# An antibody Fv against a bacterial monooxygenase

The target, an antibiotic biosynthesis monooxygenase from Alphaproteobacteria, posed a problem of mixed chemistry. Its largely helical site set leucines, prolines and a tyrosine among glutamates and a lysine, so a binder had to cover nonpolar surface while accommodating the neighboring charges. All structures and outcomes here were computed, with each effect inferred by comparing predicted interfaces, and none was measured.

Target: MSKHALFLHHRTKPGARDAVQQVWQKHMQPAIEANEGHEVYVYSFGIGPDTICAFQVYGSAEDANAFLKIPAYLAYELEVAPLLDGPPHVEVLRPQWIKGKSFAQPGPVKL

Starting Fv: VH: EVQLVESGGGLVQPGGSLRLSCAASEFKLSMYIISWVRQAPGKGLEWVSVILLIGFTEYADSVKGRFTISRDSSKNTLYLQMNSLRAEDTAVYYCAREQSFAGLKYWGQGTLVTVSS VL: DIQMTQPPSPLFASVGDRVTITCRASQSIEDYLAWYQQKPGKAPKLLIYKASNLASGVPSRFSGSGSETEFTLTISSLQPDDFATYYCQQSYNVETTFGQGTKVEIK

The two are predicted to dock like this:
Amino acid sequence: MSKHALFLHHRTKPGARDAVQQVWQKHMQPAIEANEGHEVYVYSFGIGPDTICAFQVYGSAEDANAFLKIPAYLAYELEVAPLLDGPPHVEVLRPQWIKGKSFAQPGPVKL
Amino acid sequence: EVQLVESGGGLVQPGGSLRLSCAASEFKLSMYIISWVRQAPGKGLEWVSVILLIGFTEYADSVKGRFTISRDSSKNTLYLQMNSLRAEDTAVYYCAREQSFAGLKYWGQGTLVTVSS
Amino acid sequence: DIQMTQPPSPLFASVGDRVTITCRASQSIEDYLAWYQQKPGKAPKLLIYKASNLASGVPSRFSGSGSETEFTLTISSLQPDDFATYYCQQSYNVETTFGQGTKVEIK
């Protein structure tokens, strides 16, 4: 099976970006940490104040679909929807080349 | 007022196709999780399909491979394409909107699909 | 799939009775449970969401309780308008499911 990636882009309502991150921390972060189907997950704030991007790599399309069916993902969508300033943009990607450095463990980026 | 209006039901022969529409007003359809739910005459409610915010779709096992949910944001309309129809697909079809993990708060009036030879 | 089981229909009751309808899930659904009322020829009406929250515009004689696998809808004093069919629904996962319904009929 070829690797499968998703690029998600959220535009949040003005002032809601931290609240969106809190919903993500509540539902998505624990589920991602427990999910062996995720090979890469990068949760990023845009340089501007109202955008969030999540880049994720799965071992297969089946692994990605399985994650989208879990209770935590449904709960995330339900709670985040009122905080968004438009529908999420999603692009399905087929990785062609990957380089990464070793990370000690998943966690927040030190500022 | 939030409204959902289904249309496109009718009489169709087994093996035929039909496309249902659900026109939404007073909200952007793409900002909510929307479902199709059906009810055979004299029977209970059966979930058919859902479309999530990110466009992920899922189907009841009984309709997988035959039915396709989709939406058109420019027309603010949800669709259910039904192919290879069977007698057991005879039902009133509702579209319904979730409200913040509160269940299906808003329902259309339903559209009747009859599959009969 | 998560199966939702309601008691056999019909349930016979009289005006003024306290009516209890149960719903059992085949696995834990936490509190992601809704109750609906449906009358013939009408779309379902949401009564209870998240197991115990009363939907807006629903009379206070309706209440919900339970968690995990066992849930109860209670009508504290049945009114003539309450003769209808009641469905539970889990929304714990994307593949949402309904109970088969419990019809409340006049005794």
């Amino acid at each position: 099976m070829s690797k499968h990636a998703l690029f998600l882009h959220h535009r949040t309502k003005p002032g809601a970006r931290d609240a969106v991150q809190q919903v993500w921390q509540k539902h998505m972060q624990p589920a991602i940490e427990a999910n062996e189907g995720h090979e890469v997950y990068v949760y990023s704030f845009g340089i501007g104040p109202d955008t969030i991007c999540a880049f994720q790599v799965y071992g297969s399309a089946e692994d990605a679909n399985a994650f989208l069916k879990i209770p935590a993902y449904l709960a995330y969508e339900l709670e985040v929807a009122p905080l968004l300033d438009g529908p999420p943009h999603v692009e399905v990607l087929r990785p062609q080349w990957i380089k990464g450095k070793s990370f000690a463990q998943p966690g927040p980026v030190k500022l | 007022e939030v409204q959902l209006v289904e249309s496109g039901g009718g009489l169709v022969q087994p093996g035929g196709s039909l496309r249902l529409s659900c026109a939404a007003s007073e909200f952007k359809l793409s900002m909510y999780i929307i479902s199709w739910v059906r009810q055979a005459p004299g029977k209970g409610l059966e979930w058919v399909s859902v479309i999530l915010l990110i466009g992920f779709t899922e189907y009841a096992d009984s309709v997988k491979g035959r039915f396709t949910i989709s939406r058109d944001s420019s027309k603010n309309t949800l669709y259910l394409q039904m192919n290879s129809l069977r007698a057991e697909d005879t039902a009133v079809y509702y579209c319904a909107r979730e409200q913040s993990f509160a269940g299906l708060k808003y329902w259309g009036q339903g559209t009747l699909v009859t599959v009969s030879s | 799939d998560i199966q939702m089981t309601q008691p056999p229909s019909p349930l016979f009751a009289s005006v003024g009775d306290r009516v209890t309808i149960t719903c059992r899930a085949s696995q834990s659904i936490e509190d992601y449970l809704a109750w609906y009322q449906q009358k013939p020829g009408k779309a379902p009406k949401l009564l209870i969401y998240k197991a115990s929250n009363l939907a807006s515009g629903v009379p206070s004689r309706f209440s919900g309780s339970g968690s995990e696998t066992e849930f109860t809808l209670t009508i504290s004093s049945l009114q003539p308008d309450d003769f209808a069919t009641y469905y539970c629904q889990q929304s714990y996962n994307v593949e949402t499911t309904f109970g088969q319904g419990t019809k409340v009929e006049i005794k």

Numbering runs sequentially along each chain. Binder residues carry the prefix VH or VL, and all others belong to the target. The starting Fv served as the first running best.

## VL Y32→M and VL E95→Q

VL Y32 in CDR-L1 grazed H27 and A75, and VL E95 in CDR-L3 grazed K69. Mutating both was expected to leave affinity about intact, so the running best stood. The methionine brushed L78 and the glutamine found no steady partner, suggesting that these peripheral contacts mattered little.

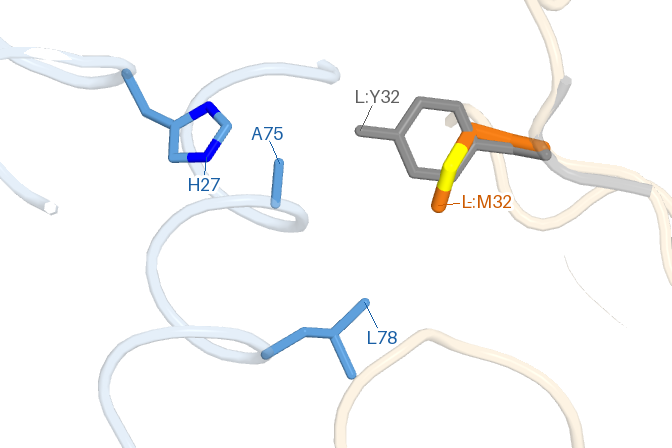
VL Y32→M near H27, A75 and L78, with the old side chain gray, the new one orange and target residues blue. Here and below, any dashes link polar atoms that lie close in one sampled model; a bond that most other predictions lack is treated as absent in the text.

## VH L53→A, VH I54→L, VH F101→V and VL E95→N

In CDR-H2, VH L53 lay against E77, A81 and P88, and VH I54 against L68, Y73, P88 and V90; both made backbone hydrogen bonds to E77. VH F101 in CDR-H3 met E79, and VL E95 grazed K69. The model suggested that these mutations severely hindered recognition. No reliable pose emerged, perhaps because the reshaped CDR-H2 no longer fitted its nonpolar patch.

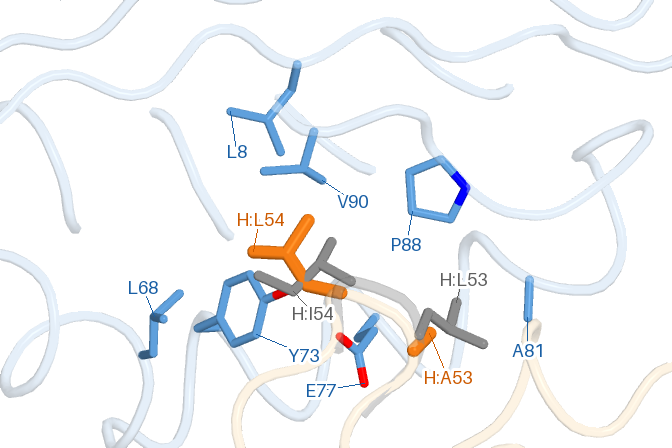
VH L53→A and VH I54→L with L68, Y73, E77, A81, P88 and V90.

## VH S100→K and VL S91→T

Both serines made only glancing contact, VH S100 with L78 and VL S91 with L74. This candidate was a tighter predicted binder and became the running best. The lysine lay against E79 and P82, while the threonine had no steady contact. VH L52 shifted from E77 to L74, which VL V94 also engaged. Broader coverage may have helped, but neither mutation was tested alone.

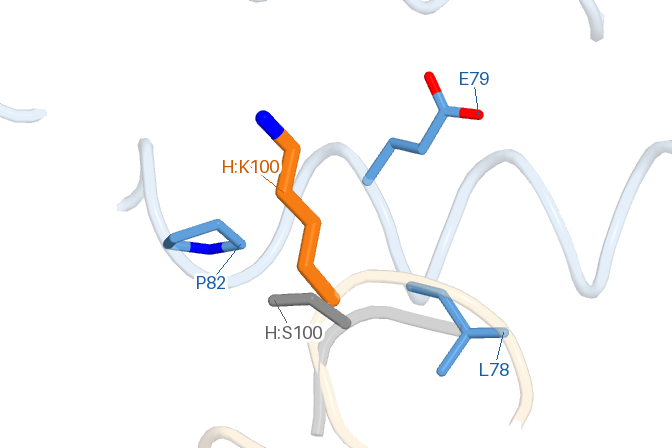
VH S100→K with L78, E79 and P82.

## VH L52→M and VH F56→L

In CDR-H2, VH L52 rested on Y73 and L74, while VH F56 spanned N65, L68 and K69. In a word, the prediction was worse. The methionine kept its partners and added E77, but the leucine reached only L68. Losing the broad aromatic face was the likelier cost.

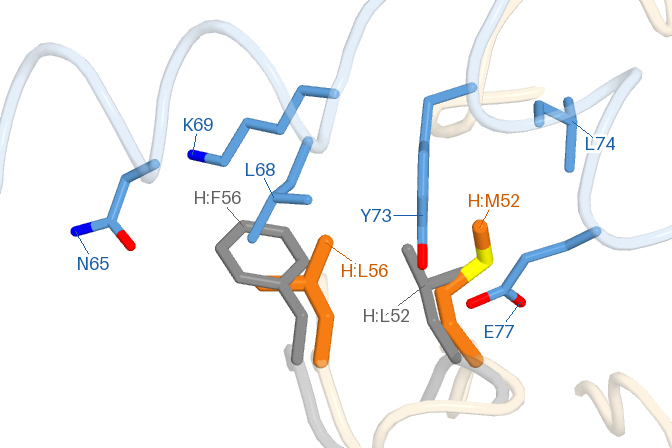
VH L52→M and VH F56→L with N65, L68, K69, Y73, L74 and E77.

## VH L52→N, VH L53→W, VH K100→I and VL Y92→L

The VH leucines covered Y73, L74, E77, A81 and P88, VH K100 met E79 and P82, and VL Y92 rested on P71. Replacing them was expected to lower affinity sharply. The model could not place this Fv confidently; a polar amide beside a bulky indole may have spoiled the CDR-H2 fit.

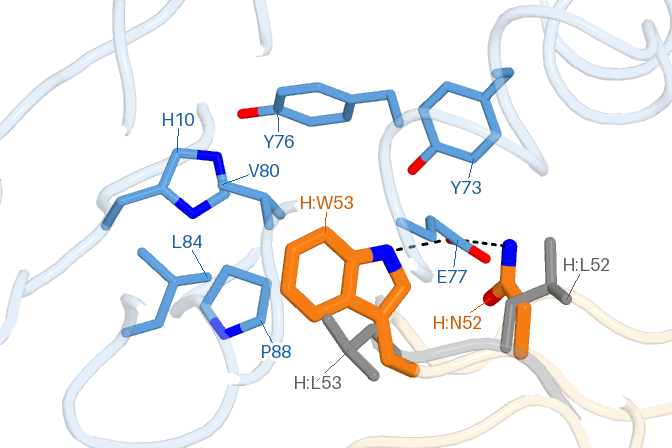
VH L52→N and VH L53→W with Y73, E77, L84 and P88.

## VH L52→Y, VH A102→M and VL Y92→V

VH L52 lay on Y73 and L74, VH A102 skimmed L78, and VL Y92 covered P71. The model suggested that this set greatly impaired recognition. The pose became uncertain, possibly from crowding by the two larger side chains or from losing the ring against proline.

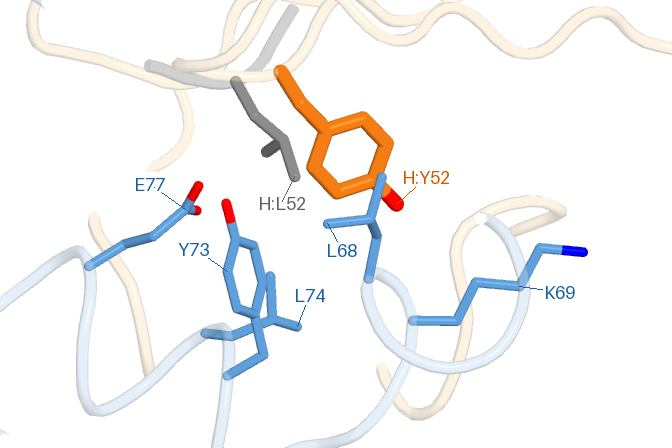
VH L52→Y with L68, K69, Y73, L74 and E77.

## VH S30→Q, VH L53→H, VH F56→Q and VH E98→L

VH S30 in CDR-H1 touched P87, and VH E98 in CDR-H3 touched L78. VH L53 and VH F56 held the patches around A81 and L68. The resulting Fv was a far looser predicted binder than the running best. It had no dependable pose, plausibly because two hydrophobic contact residues had turned polar.

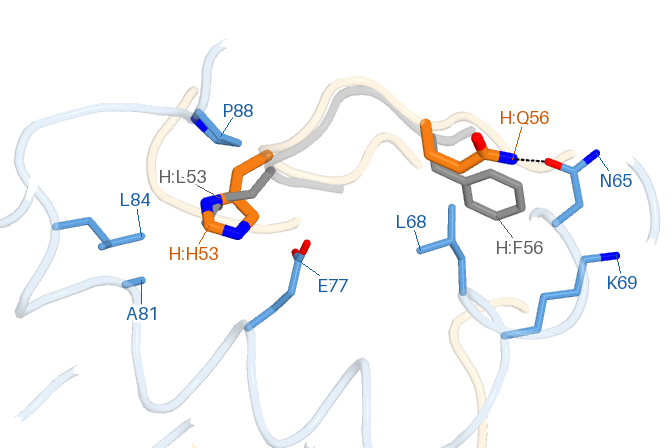
VH L53→H and VH F56→Q with N65, L68, K69, E77, A81 and P88.

## VH I33→M, VH L53→F, VH F56→R and VH K100→N

VH I33 in CDR-H1 lay on L78, VH L53 by A81, VH F56 along K69, and VH K100 against E79. The computed verdict was much worse. No convincing complex formed. Arginine may have repelled K69, and phenylalanine may have overfilled the leucine's space.

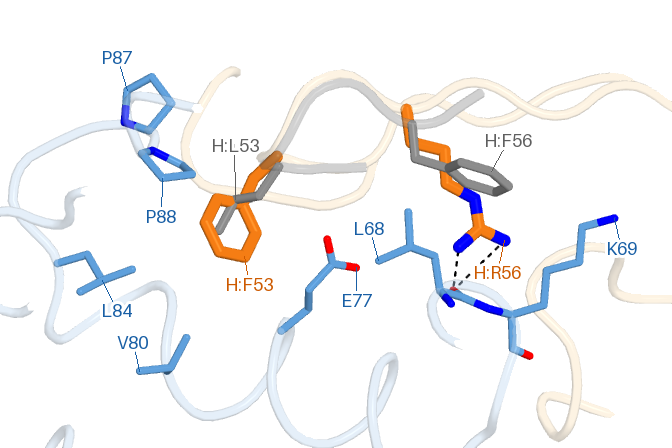
VH L53→F and VH F56→R with L68, K69, E77, L84 and P88.

## VH K100→S, VH A102→G and VL V94→I

VH K100 contacted E79 and P82, VH A102 skimmed L78, and VL V94 touched K69 and L74. These mutations were expected to preserve affinity, and were not kept. The serine and glycine made only faint contacts, and the isoleucine retained K69 alone. The lysine therefore seemed dispensable, at least in this combination.

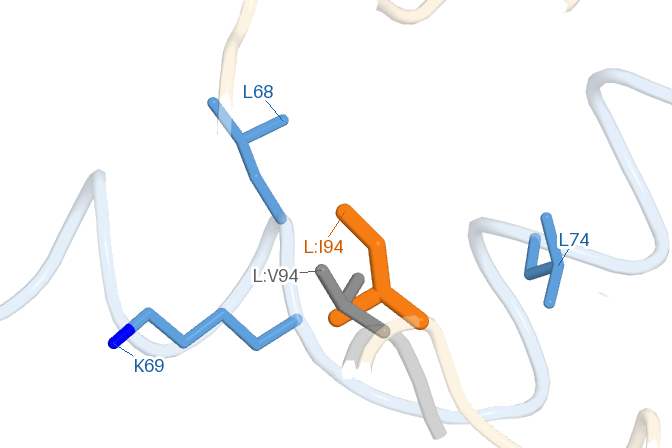
VL V94→I with L68, K69 and L74.

## VH S30→G, VH K100→R, VL Y32→E and VL N93→R

VH S30 touched P87, and VH K100 met E79 and P82. VL Y32 grazed A75, and VL N93 grazed K69 and L74. The model suggested that the mutations hindered recognition. Both VH contacts faded, the glutamate found no partner, and VL R93 sat near the like-charged K69. Thinner packing or repulsion could have been responsible.

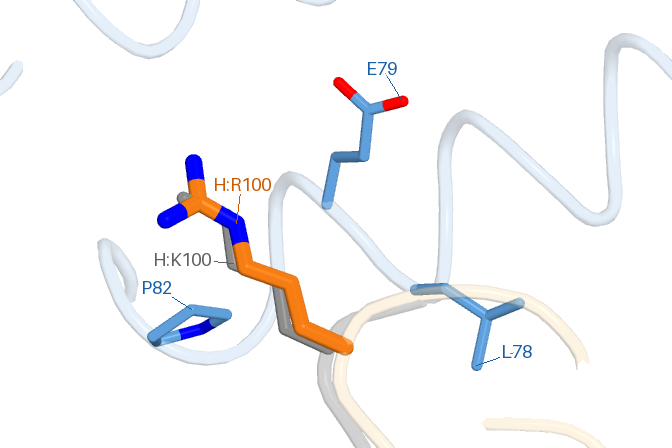
VH K100→R with L78, E79 and P82.

## VH Y32→H, VH E58→D, VL N93→V and VL V94→A

VH Y32 had no steady contact, whereas VH E58 formed a salt bridge with K69. VL N93 skimmed K69 and L74, and VL V94 lay against both. This candidate was predicted to bind more tightly and became the running best. The histidine remained unengaged, the shorter aspartate lost the bridge, and the alanine only brushed L74, but VL V93 now rested on P71. That nonpolar contact may have outweighed an exposed ion pair.

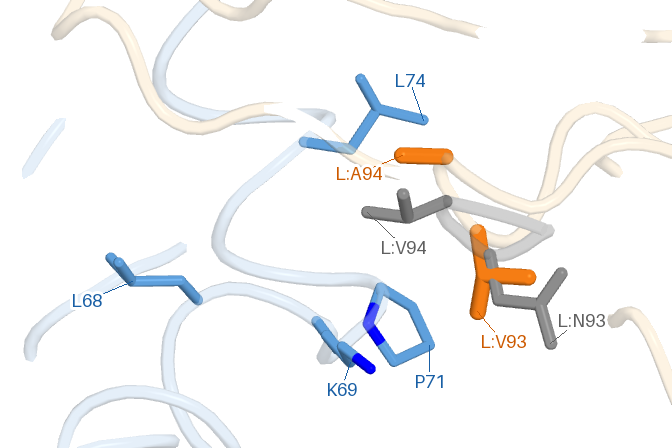
VL N93→V and VL V94→A with L68, K69, P71 and L74.

## VH A102→G, VH G103→E and VH K105→A

Of these CDR-H3 residues, only VH A102 reached the target, faintly at L78. The prediction came down to one word: worse. The new residues added no contacts, while VH E98 lost L78 and VH F101 lost E79, hinting at an altered loop conformation.

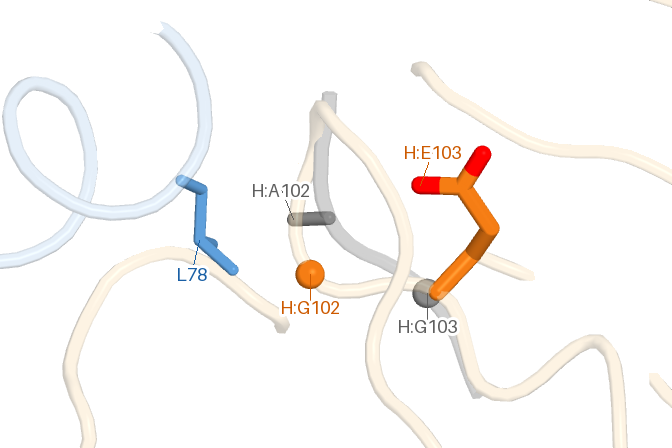
VH A102→G and VH G103→E with L78.

## VH I33→D, VH K100→R and VL Y92→E

VH I33 lay against E77 and L78, VH K100 against E79, and VL Y92 against P71. The mutations were expected to reduce affinity drastically. No trustworthy pose remained. Carboxylates were probably poor substitutes on these nonpolar contacts, especially beside E77.

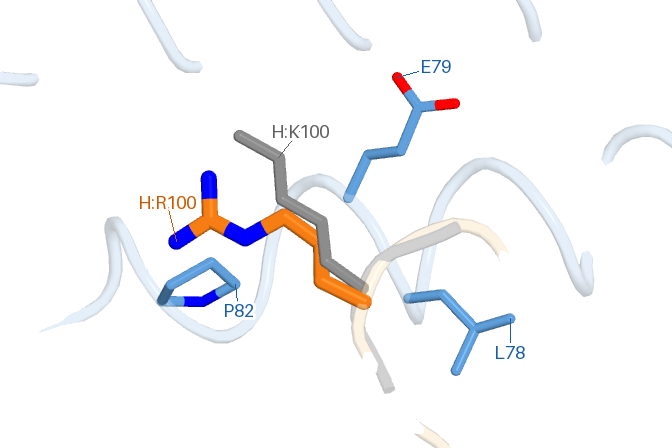
VH K100→R, overlaid on the running best's pose, with L78, E79 and P82.

## VH I33→H, VH L53→Y and VH F101→R

VH I33 and VH L53 both met E77, also covering L78 and A81 respectively, while VH F101 touched E79. The model suggested that recognition suffered badly. The binding mode was unresolved; rings may have fitted poorly where branched aliphatic side chains had sat.

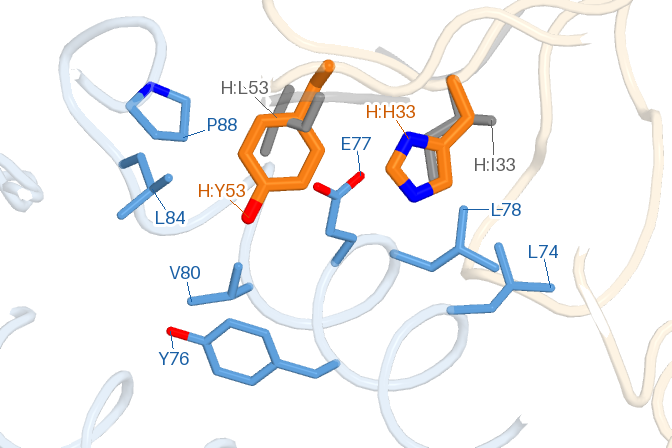
VH I33→H and VH L53→Y, overlaid on the running best's pose, with E77, L78, L84 and P88.

## VH L52→H, VH L53→N, VH I54→V and VL Y92→L

The three CDR-H2 residues covered L68, Y73, E77, A81, P88 and V90, and VL Y92 covered P71. The candidate was a much looser predicted binder. It could not be positioned reliably, probably because smaller or more polar side chains eroded the main hydrophobic contact.

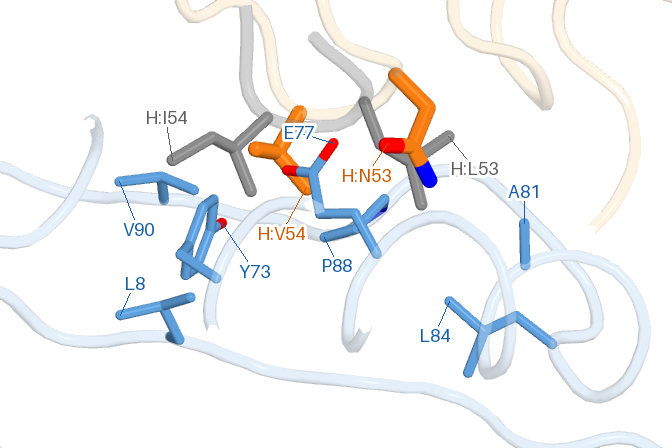
VH L53→N and VH I54→V, overlaid on the running best's pose, with Y73, E77, A81, P88 and V90.

## VH F101→H and VH K105→A

VH F101 touched E79, and VH K105 had no steady partner. Put briefly, the computed outcome was worse. Neither new residue engaged the target. VH M31 lost L84 and VL V93 lost P71, although VL Y32 gained P71 and VL A94 made a backbone hydrogen bond to K69. Both candidates carrying VH K105→A had declined, so that lysine might have supported the loop.

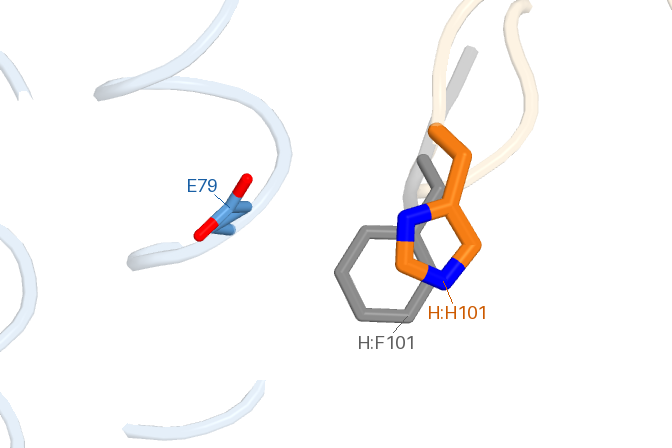
VH F101→H with E79.

## VH A102→G, VL D31→N and VL T96→G

VH A102 skimmed L78, and neither VL residue contacted the target steadily. The mutations were expected to leave affinity essentially unchanged, and the running best stood. Contacts stayed as they were, suggesting that VH A102→G had not by itself caused the earlier CDR-H3 setback.

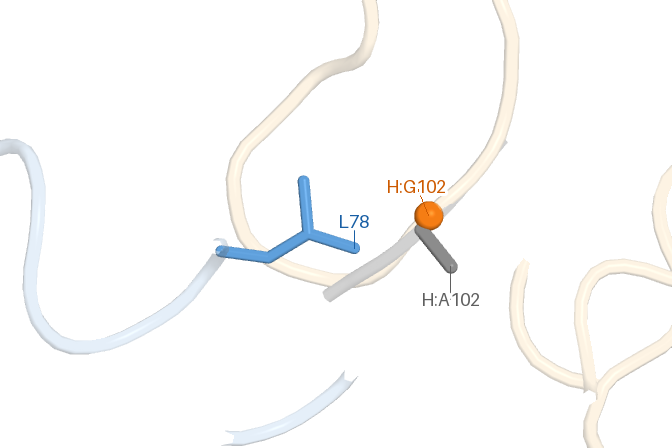
VH A102→G with L78.

## VH T57→A, VL Y32→K and VL E95→A

VL Y32 grazed H27 and A75, while VH T57 and VL E95 had no steady partners. The model suggested that these mutations enhanced recognition, and they were kept. None of the new residues made steady contact, and VH F101 lost E79, so the contacts did not explain the gain.

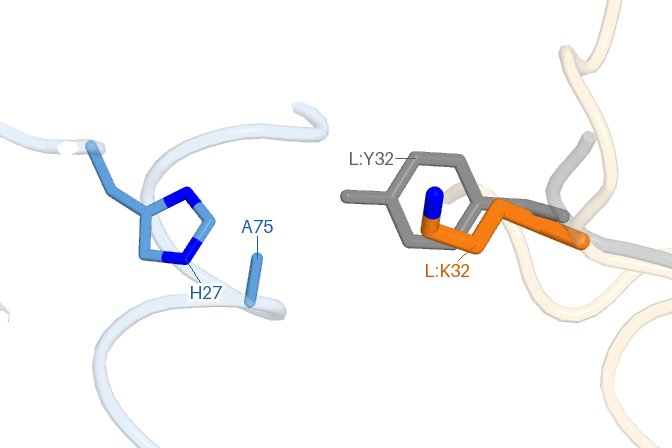
VL Y32→K with H27 and A75.

## What the target wanted from a binder

That candidate was the overall best, predicted to bind far better than the start and with a confidently modelled interface. It carried VH Y32→H, VH T57→A, VH E58→D and VH S100→K, together with VL Y32→K, VL S91→T, VL N93→V, VL V94→A and VL E95→A.

Final Fv: VH: EVQLVESGGGLVQPGGSLRLSCAASEFKLSMHIISWVRQAPGKGLEWVSVILLIGFADYADSVKGRFTISRDSSKNTLYLQMNSLRAEDTAVYYCAREQKFAGLKYWGQGTLVTVSS VL: DIQMTQPPSPLFASVGDRVTITCRASQSIEDKLAWYQQKPGKAPKLLIYKASNLASGVPSRFSGSGSETEFTLTISSLQPDDFATYYCQQTYVAATTFGQGTKVEIK

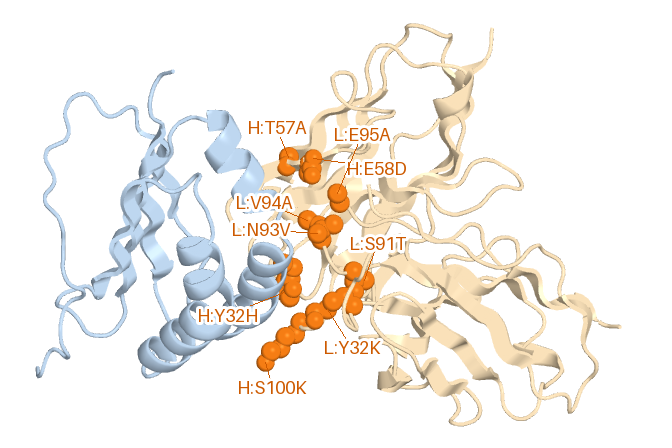
The final complex, with the target pale blue, the binder pale orange and the mutated side chains as orange spheres.

The predictions favored a hydrophobic CDR-H2. Branched aliphatic side chains at VH L52, VH L53 and VH I54 covered the surface around Y73, A81 and P88, with backbone hydrogen bonds to E77, while aromatic VH F56 spanned N65, L68 and K69. Around this core, VH S30 and VH M31 met P87, aliphatic VH I33 met L78, and aromatic VL Y92 and nonpolar VL V93 shared P71.

Gains came from the periphery, where neither the salt bridge to K69 nor VH K100 beside E79 appeared essential. Because mutations always came in groups, these preferences remained inferences. The predictions argued against resizing the core side chains, placing polar or charged groups on the nonpolar contacts, bringing more positive charge near K69, and disturbing the shape of CDR-H3.